Side-chain swaps in a minibinder against a Sphingobium DUF551 protein

The target is a DUF551 domain-containing protein from Sphingobium, or possibly one domain of it.

Target sequence: MGRIDWIPIEDIPDRLKDGRDVLFWSNDEAVIAIWDRFLDGEDDYYEDWATREGGNLIGATHFAEINVPDCLSAD

Starting minibinder: SIPRLIAQIRKVERDIKKAQRRLQNAKDLVETSRRAVAAARAAGGYTSNPLGTPAALRRLQRNEYRHARILRDLFEYKENLERRLRRALQ

Structure prediction before any mutation:
């Protein structure tokens, strides 16, 4: 079946933390987030998943990679 | 399960405390930058203070907004977990 292959959030590999969009299952919703930096002081930051709405990812249990359709990834 | 919901609520309460501190840090930076911008204007627009430019102030204001949103979303998530817990206890 052509369903999304959800993987537990604990297994998310570091290679996905490069600024690409990743799909998350969070609080009964599918949410897109990227690994980003959040300023926490004059010279301090921390890294976390940032949603498109400007917050961070909260309550995620699973992730899935977003793959472009084959016809778009050609060339 | 009820134990998992309780554990999730305790975790989000810890996250809220961190987010409150981070929002306060963000607010403090904005205030520092506002004072530096005002000082630069009083000195004819010149400043060596990296926080004393209008661009720096705008960046810090966006950062404050971002932290405020994080805190609001955590409170909403906690409310959702509390509703689920109440249903599970019925």
């Amino acid at each position: 079946m052509g369903r999304i292959d959800w993987i537990p959030i604990e297994d998310i590999p570091d290679r996905l933390k490069d600024g690409r969009d990743v799909l998350f299952w969070s609080n009964d919703e599918a949410v897109i987030a990227i690994w980003d930096r959040f300023l926490d002081g004059e010279d301090d930051y921390y890294e976390d998943w940032a949603t498109r709405e400007g917050g961070n990812l909260i309550g995620a249990t699973h992730f899935a990679e977003i793959n472009v359709p084959d016809c778009l990834s050609a060339d | 399960s009820i134990p998992r919901l309780i554990a999730q609520i305790r975790k989000v309460e810890r996250d809220i405390k961190k987010a409150q501190r981070r929002l306060q840090n963000a607010k403090d930076l904005v205030e520092t930058s506002r004072r530096a911008v005002a000082a630069a204007r009083a000195a004819g627009g010149y400043t060596s203070n990296p926080l004393g430019t209008p661009a720096a102030l705008r960046r810090l204001q966006r950062n404050e907004y971002r932290h405020a949103r994080i805190l609001r979303d955590l409170f909403e998530y906690k409310e959702n977990l509390e509703r689920r817990l109440r249903r599970a206890l019925q």

Every structure and every effect on binding described here is a computational prediction, not a measurement.

How do the binder swaps R22F in helix 1 and N63S in helix 2 together alter the way it recognises the target?

Result: Predicted recognition worsens sharply. In the parent, meaning the best design so far, R22 forms a salt bridge with target D40 and rests against target Y46, while N63 touches target L39. The variant cannot be placed reliably on the target. Losing the charge pair is a plausible cause, but either swap could contribute.

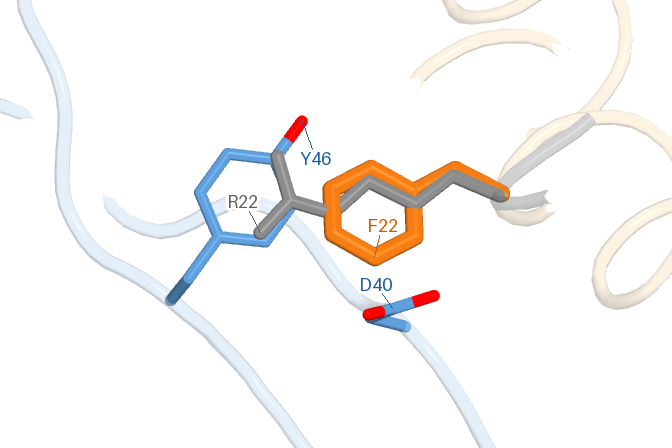
R22F overlaid on the parent's pose near target D40 and Y46, with the old side chain gray, the new one orange and target residues blue. Dashes in these pictures mark polar contacts in a single prediction; a bond that most other predictions lack is treated as absent in the text.

Following N25H in helix 1, how does the binder compare with the parent?

Result: It is predicted to bind worse. Binder N25 hydrogen-bonds to target D40, and with histidine there is no dependable bound structure. Histidine can also donate a hydrogen bond, but its bulkier ring may present the donor at the wrong distance or angle.

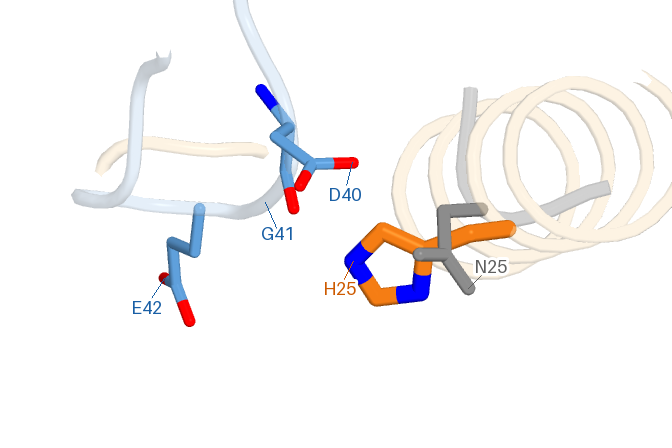
N25H beside target D40, G41 and E42.

Would you keep or drop the variant with R66Y in helix 2?

Result: Drop it; predicted binding suffers. Binder R66 pairs with target D36, lies against target F38 and hydrogen-bonds to the backbone of target G54. Tyrosine might suit an aromatic neighbour but cannot supply the salt bridge, and its own contacts are uncertain.

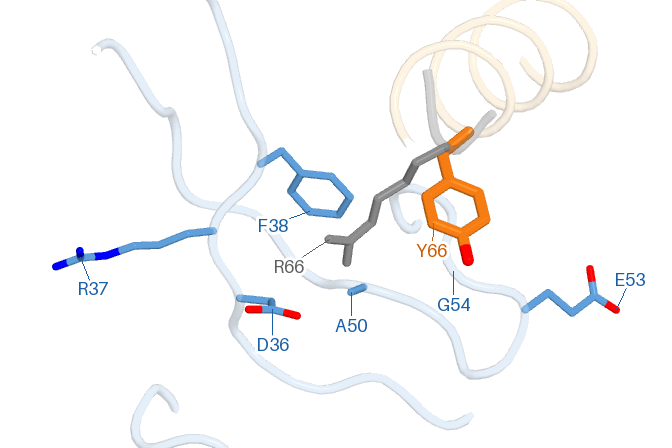
R66Y with target D36, F38 and G54.

If R22I were made, would you expect a stronger or weaker binder?

Result: Weaker, by prediction. The variant has no trustworthy pose, but this single swap shows that the position matters. Isoleucine probably lacks both the charge for target D40 and the reach for target Y46.

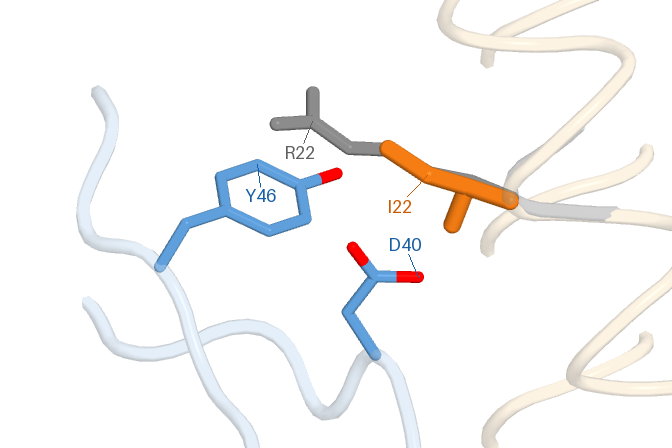
R22I laid onto the parent's pose near target D40 and Y46.

Is binding preserved, improved or reduced following I70L in helix 2?

Result: Greatly reduced in the prediction. Binder I70 nestles against target F38, G55 and N56, whereas the leucine variant finds no convincing fit. The two side chains are equally large and similarly hydrophobic, so shape is the likely issue: isoleucine branches at the beta carbon, next to the backbone, and leucine one carbon farther out.

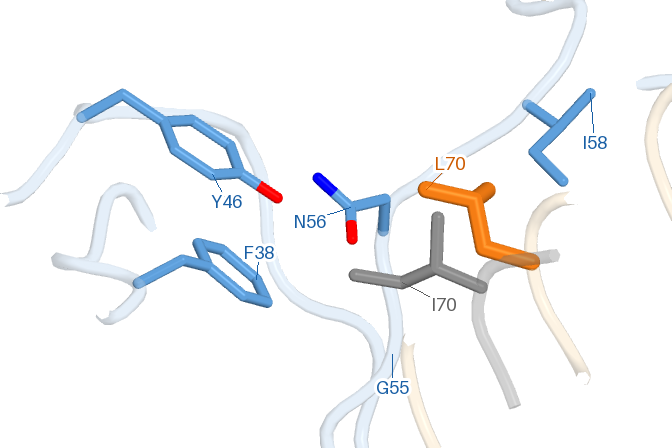
I70L among target F38, G55 and N56.

True or false: D73L in helix 2 would boost the binder's predicted affinity?

Result: False; computed affinity falls steeply. Binder D73 only grazes target G55 and I58, and the variant's placement is unresolved. Such slight contacts do not explain so large a loss.

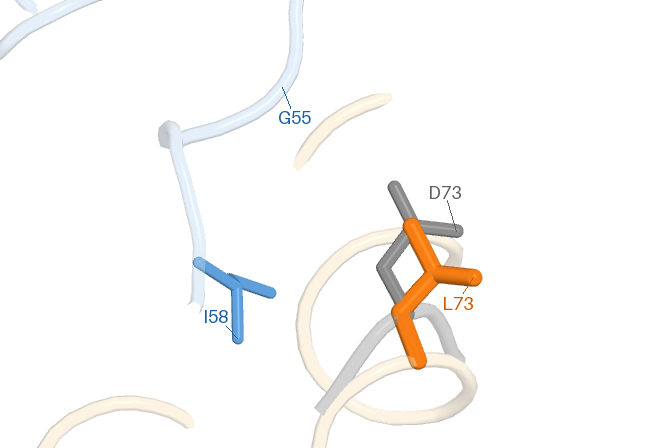
D73L near target G55 and I58.

How does R22D alter the way the binder recognises the target?

Result: Modelled recognition becomes much worse. The swap puts an acid where the parent's arginine pairs with target D40. No clear binding mode emerges, but repulsion between like charges could explain why aspartate costs more than isoleucine.

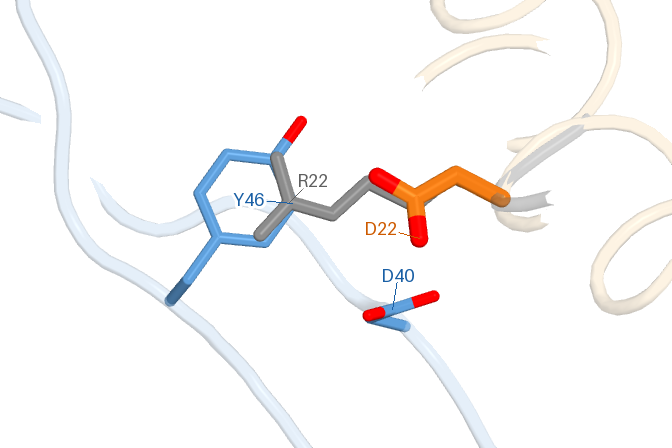
R22D superimposed on the parent's pose beside target D40 and Y46.

Following I70Q, how does the binder compare with the parent?

Result: It is expected to bind worse. Isoleucine's fit against target F38, G55 and N56 gives way to an uncertain pose. Glutamine offers hydrogen bonds, but it is longer, more flexible and not beta-branched, which may suit this spot poorly.

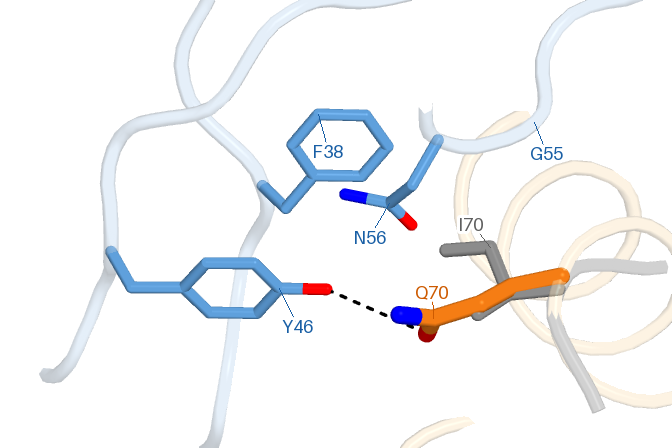
I70Q with target F38, Y46, G55 and N56.

Would you keep or drop a variant combining L29Q in helix 1 with L74W in helix 2?

Result: Drop it; predicted binding suffers badly. Binder L29 leans on target G41 and E42, and binder L74 on target I58. Glutamine may weaken the first patch and tryptophan may crowd the second, but without a reliable structure or separate swaps the blame cannot be assigned.

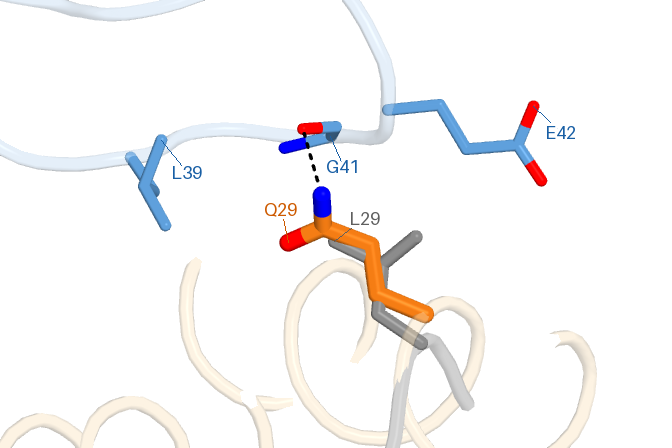
L29Q beside target L39, G41 and E42.

If R66A and I70R were made together, would you call the result a stronger or weaker binder?

Result: Weaker, as modelled. Alanine removes the group with which binder R66 engages target D36 and G54, while the new arginine puts a long, charged chain where I70 meets target F38, G55 and N56. Either could hurt, and the variant's contacts cannot be read with confidence.

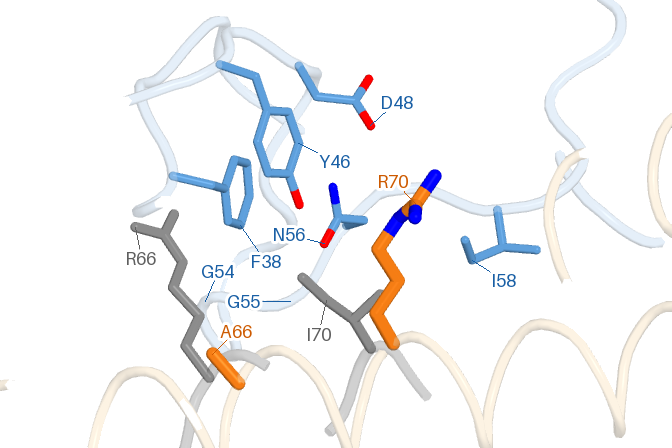
I70R and R66A near target F38, D48, G54 and N56.

Is binding preserved, improved or reduced following R22V?

Result: Predicted binding is reduced. The variant's position on the target is unclear. Valine, like isoleucine, is short and uncharged, and presumably cannot replace arginine against target D40 and Y46.

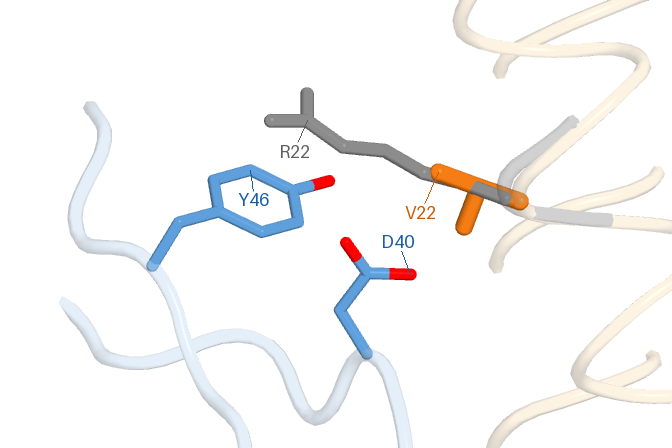
R22V overlaid on the parent's pose with target D40 and Y46.

True or false: R66V with R69Q, both in helix 2, would boost predicted affinity?

Result: False; computed affinity drops a long way, and the starting design remains the parent. Binder R66 and R69 form salt bridges with target D36 and E53, respectively. Neither replacement is charged, and no credible complex results. The other losses involving R66 make that position a suspect, though this pair cannot establish it.

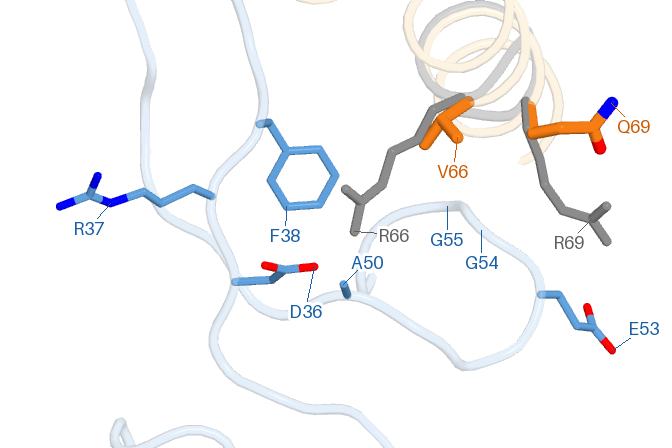
R66V and R69Q laid onto the parent's pose near target D36, F38, E53 and G54.

How does R69V alter the way the binder recognises the target?

Result: Predicted recognition improves greatly, and this variant becomes the parent. Binder R69 lies along target E53, G54 and G55, with a salt bridge to E53 and a hydrogen bond to its backbone. Valine simply sits against E53 and G55, but binder Y65 now hydrogen-bonds to E53 and binder R72 forms a salt bridge with it. The smaller side chain may give these neighbours room to engage the acid, so a salt bridge can be worth surrendering when nearby residues can take over.

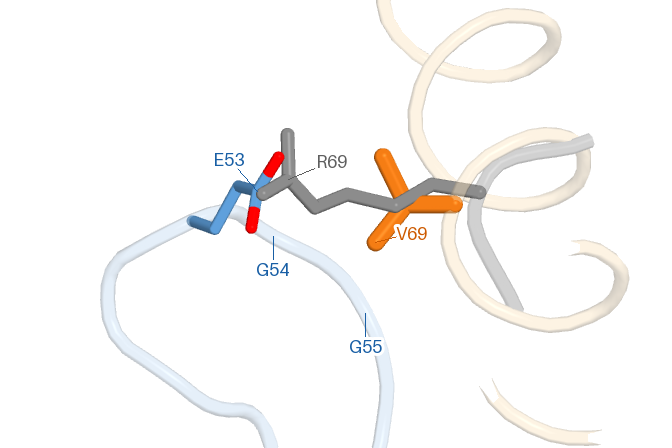
R69V beside target E53, G54 and G55.

Following Y65R and R66L in helix 2, how does the binder compare with the new parent?

Result: It is predicted to bind far worse. The swaps replace the tyrosine that hydrogen-bonds to target E53 and the arginine that holds target D36, F38 and G54, leaving no well-defined pose. An arginine one position earlier apparently cannot compensate, although the two effects are not separated.

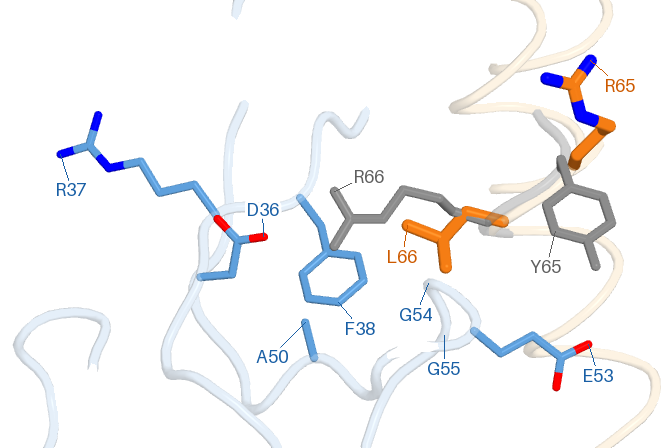
Y65R and R66L superimposed on the parent's pose near target D36, F38, E53 and G54.

Would you keep or drop the variant with E76K and R84K, toward the end of helix 2?

Result: Keep it; predicted binding improves, and both swaps join R69V in the parent. Binder E76 has no steady partner, whereas K76 forms a salt bridge with target E29. Binder R84 only brushes target N27 and D28, whereas K84 pairs with D28. Binder N80 also gains hydrogen bonds to N27 and D28. Better charge matching with this acidic patch probably helps, but neither lysine can be credited alone.

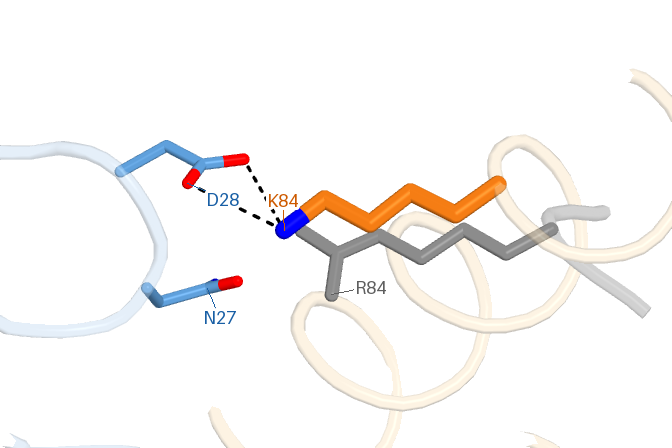
R84K with target N27 and D28.

If R22Y and L74I were made, would you expect a stronger or weaker binder?

Result: Much weaker in the prediction. Tyrosine cannot reproduce the salt bridge from binder R22 to target D40, and isoleucine reshapes the side chain that meets target I58. The pose is uncertain and the causes are entangled, but the loss agrees with the other swaps at R22.

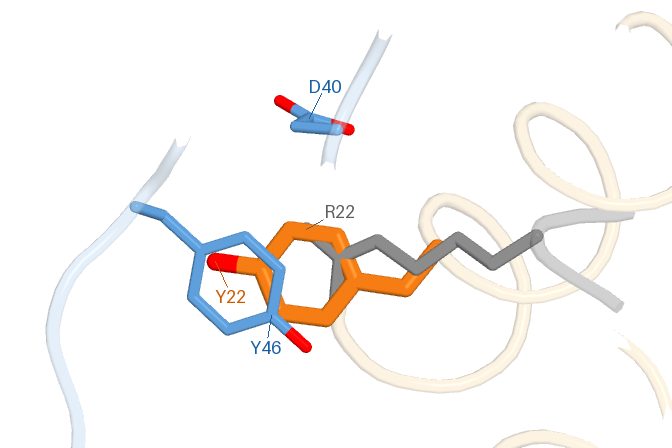
R22Y beside target D40 and Y46.

Is binding preserved, improved or reduced following I70T?

Result: Predicted binding is greatly improved, and the swap is carried into the parent. Where isoleucine touches target F38, G55 and N56, threonine concentrates on N56, resting against it and hydrogen-bonding to its backbone and side chain. Binder R22 also gains a hydrogen bond to target Y46, and binder D73 settles against target I58. Threonine keeps the beta branch that leucine, glutamine and arginine lack and adds a hydroxyl, a combination that seems to suit this loop, although those swaps belong to an earlier parent.

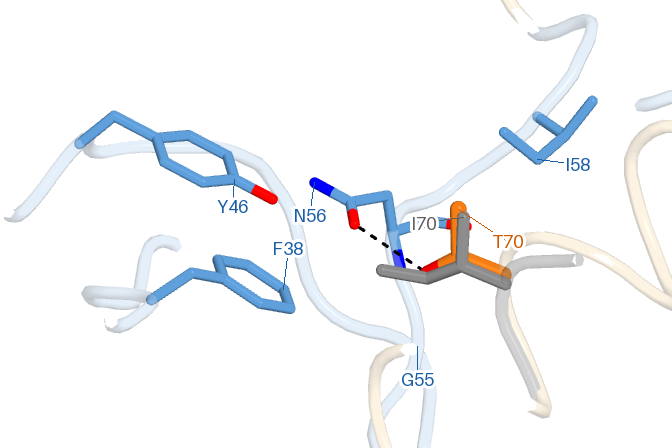
I70T among target F38, G55, N56 and I58.

True or false: D73L, made in this parent, would boost predicted affinity?

Result: False; computed affinity stays about level, so the parent keeps D73. Aspartate and leucine both lie against target I58, with no evident advantage for the hydrophobic one. The same swap is very costly in the starting design, which shows how much an outcome can depend on the surrounding sequence.

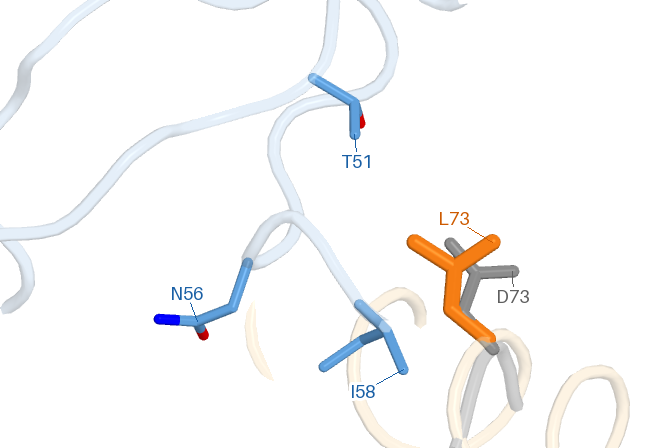
D73L near target T51, N56 and I58.

The best design of the series carries R69V, I70T, E76K and R84K. It ranks far above the start and has a confidently predicted interface.

Its sequence: SIPRLIAQIRKVERDIKKAQRRLQNAKDLVETSRRAVAAARAAGGYTSNPLGTPAALRRLQRNEYRHAVTLRDLFKYKENLERKLRRALQ

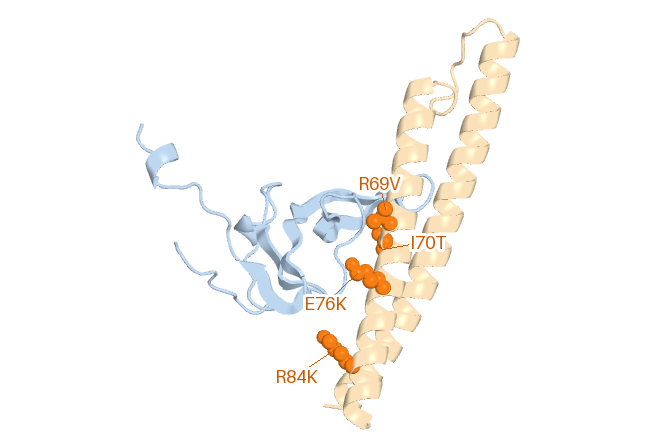
The whole final complex, with the target pale blue, the binder pale orange and the side chains that differ from the start as orange spheres.

Against this acidic target, the predictions favor positive charges in particular places. Binder position 22 wants arginine for target D40 and Y46, and position 66 wants arginine for target D36, F38 and the nearby backbone. Lysines at binder 76 and 84, assessed only as a pair, suit target E29 and D28, with binder N80 hydrogen-bonding between them.

Along the target loop from E53 to N56, the predictions favor compact, beta-branched side chains: valine at binder 69, with Y65 and R72 engaging target E53, and threonine at binder 70 to hydrogen-bond with target N56. Around these, binder L29 meets target G41 and E42, binder N63 and H67 meet target L39, and binder L74 and Y77 cover target I58, though none of these is varied alone.

The predictions argue against replacing binder R22 or R66, particularly with an acid at 22, and against longer side chains without a beta branch at 70. Histidine at 25 and the pairing of L29Q with L74W are disfavored in the starting design, and leucine at 73 is neutral at best.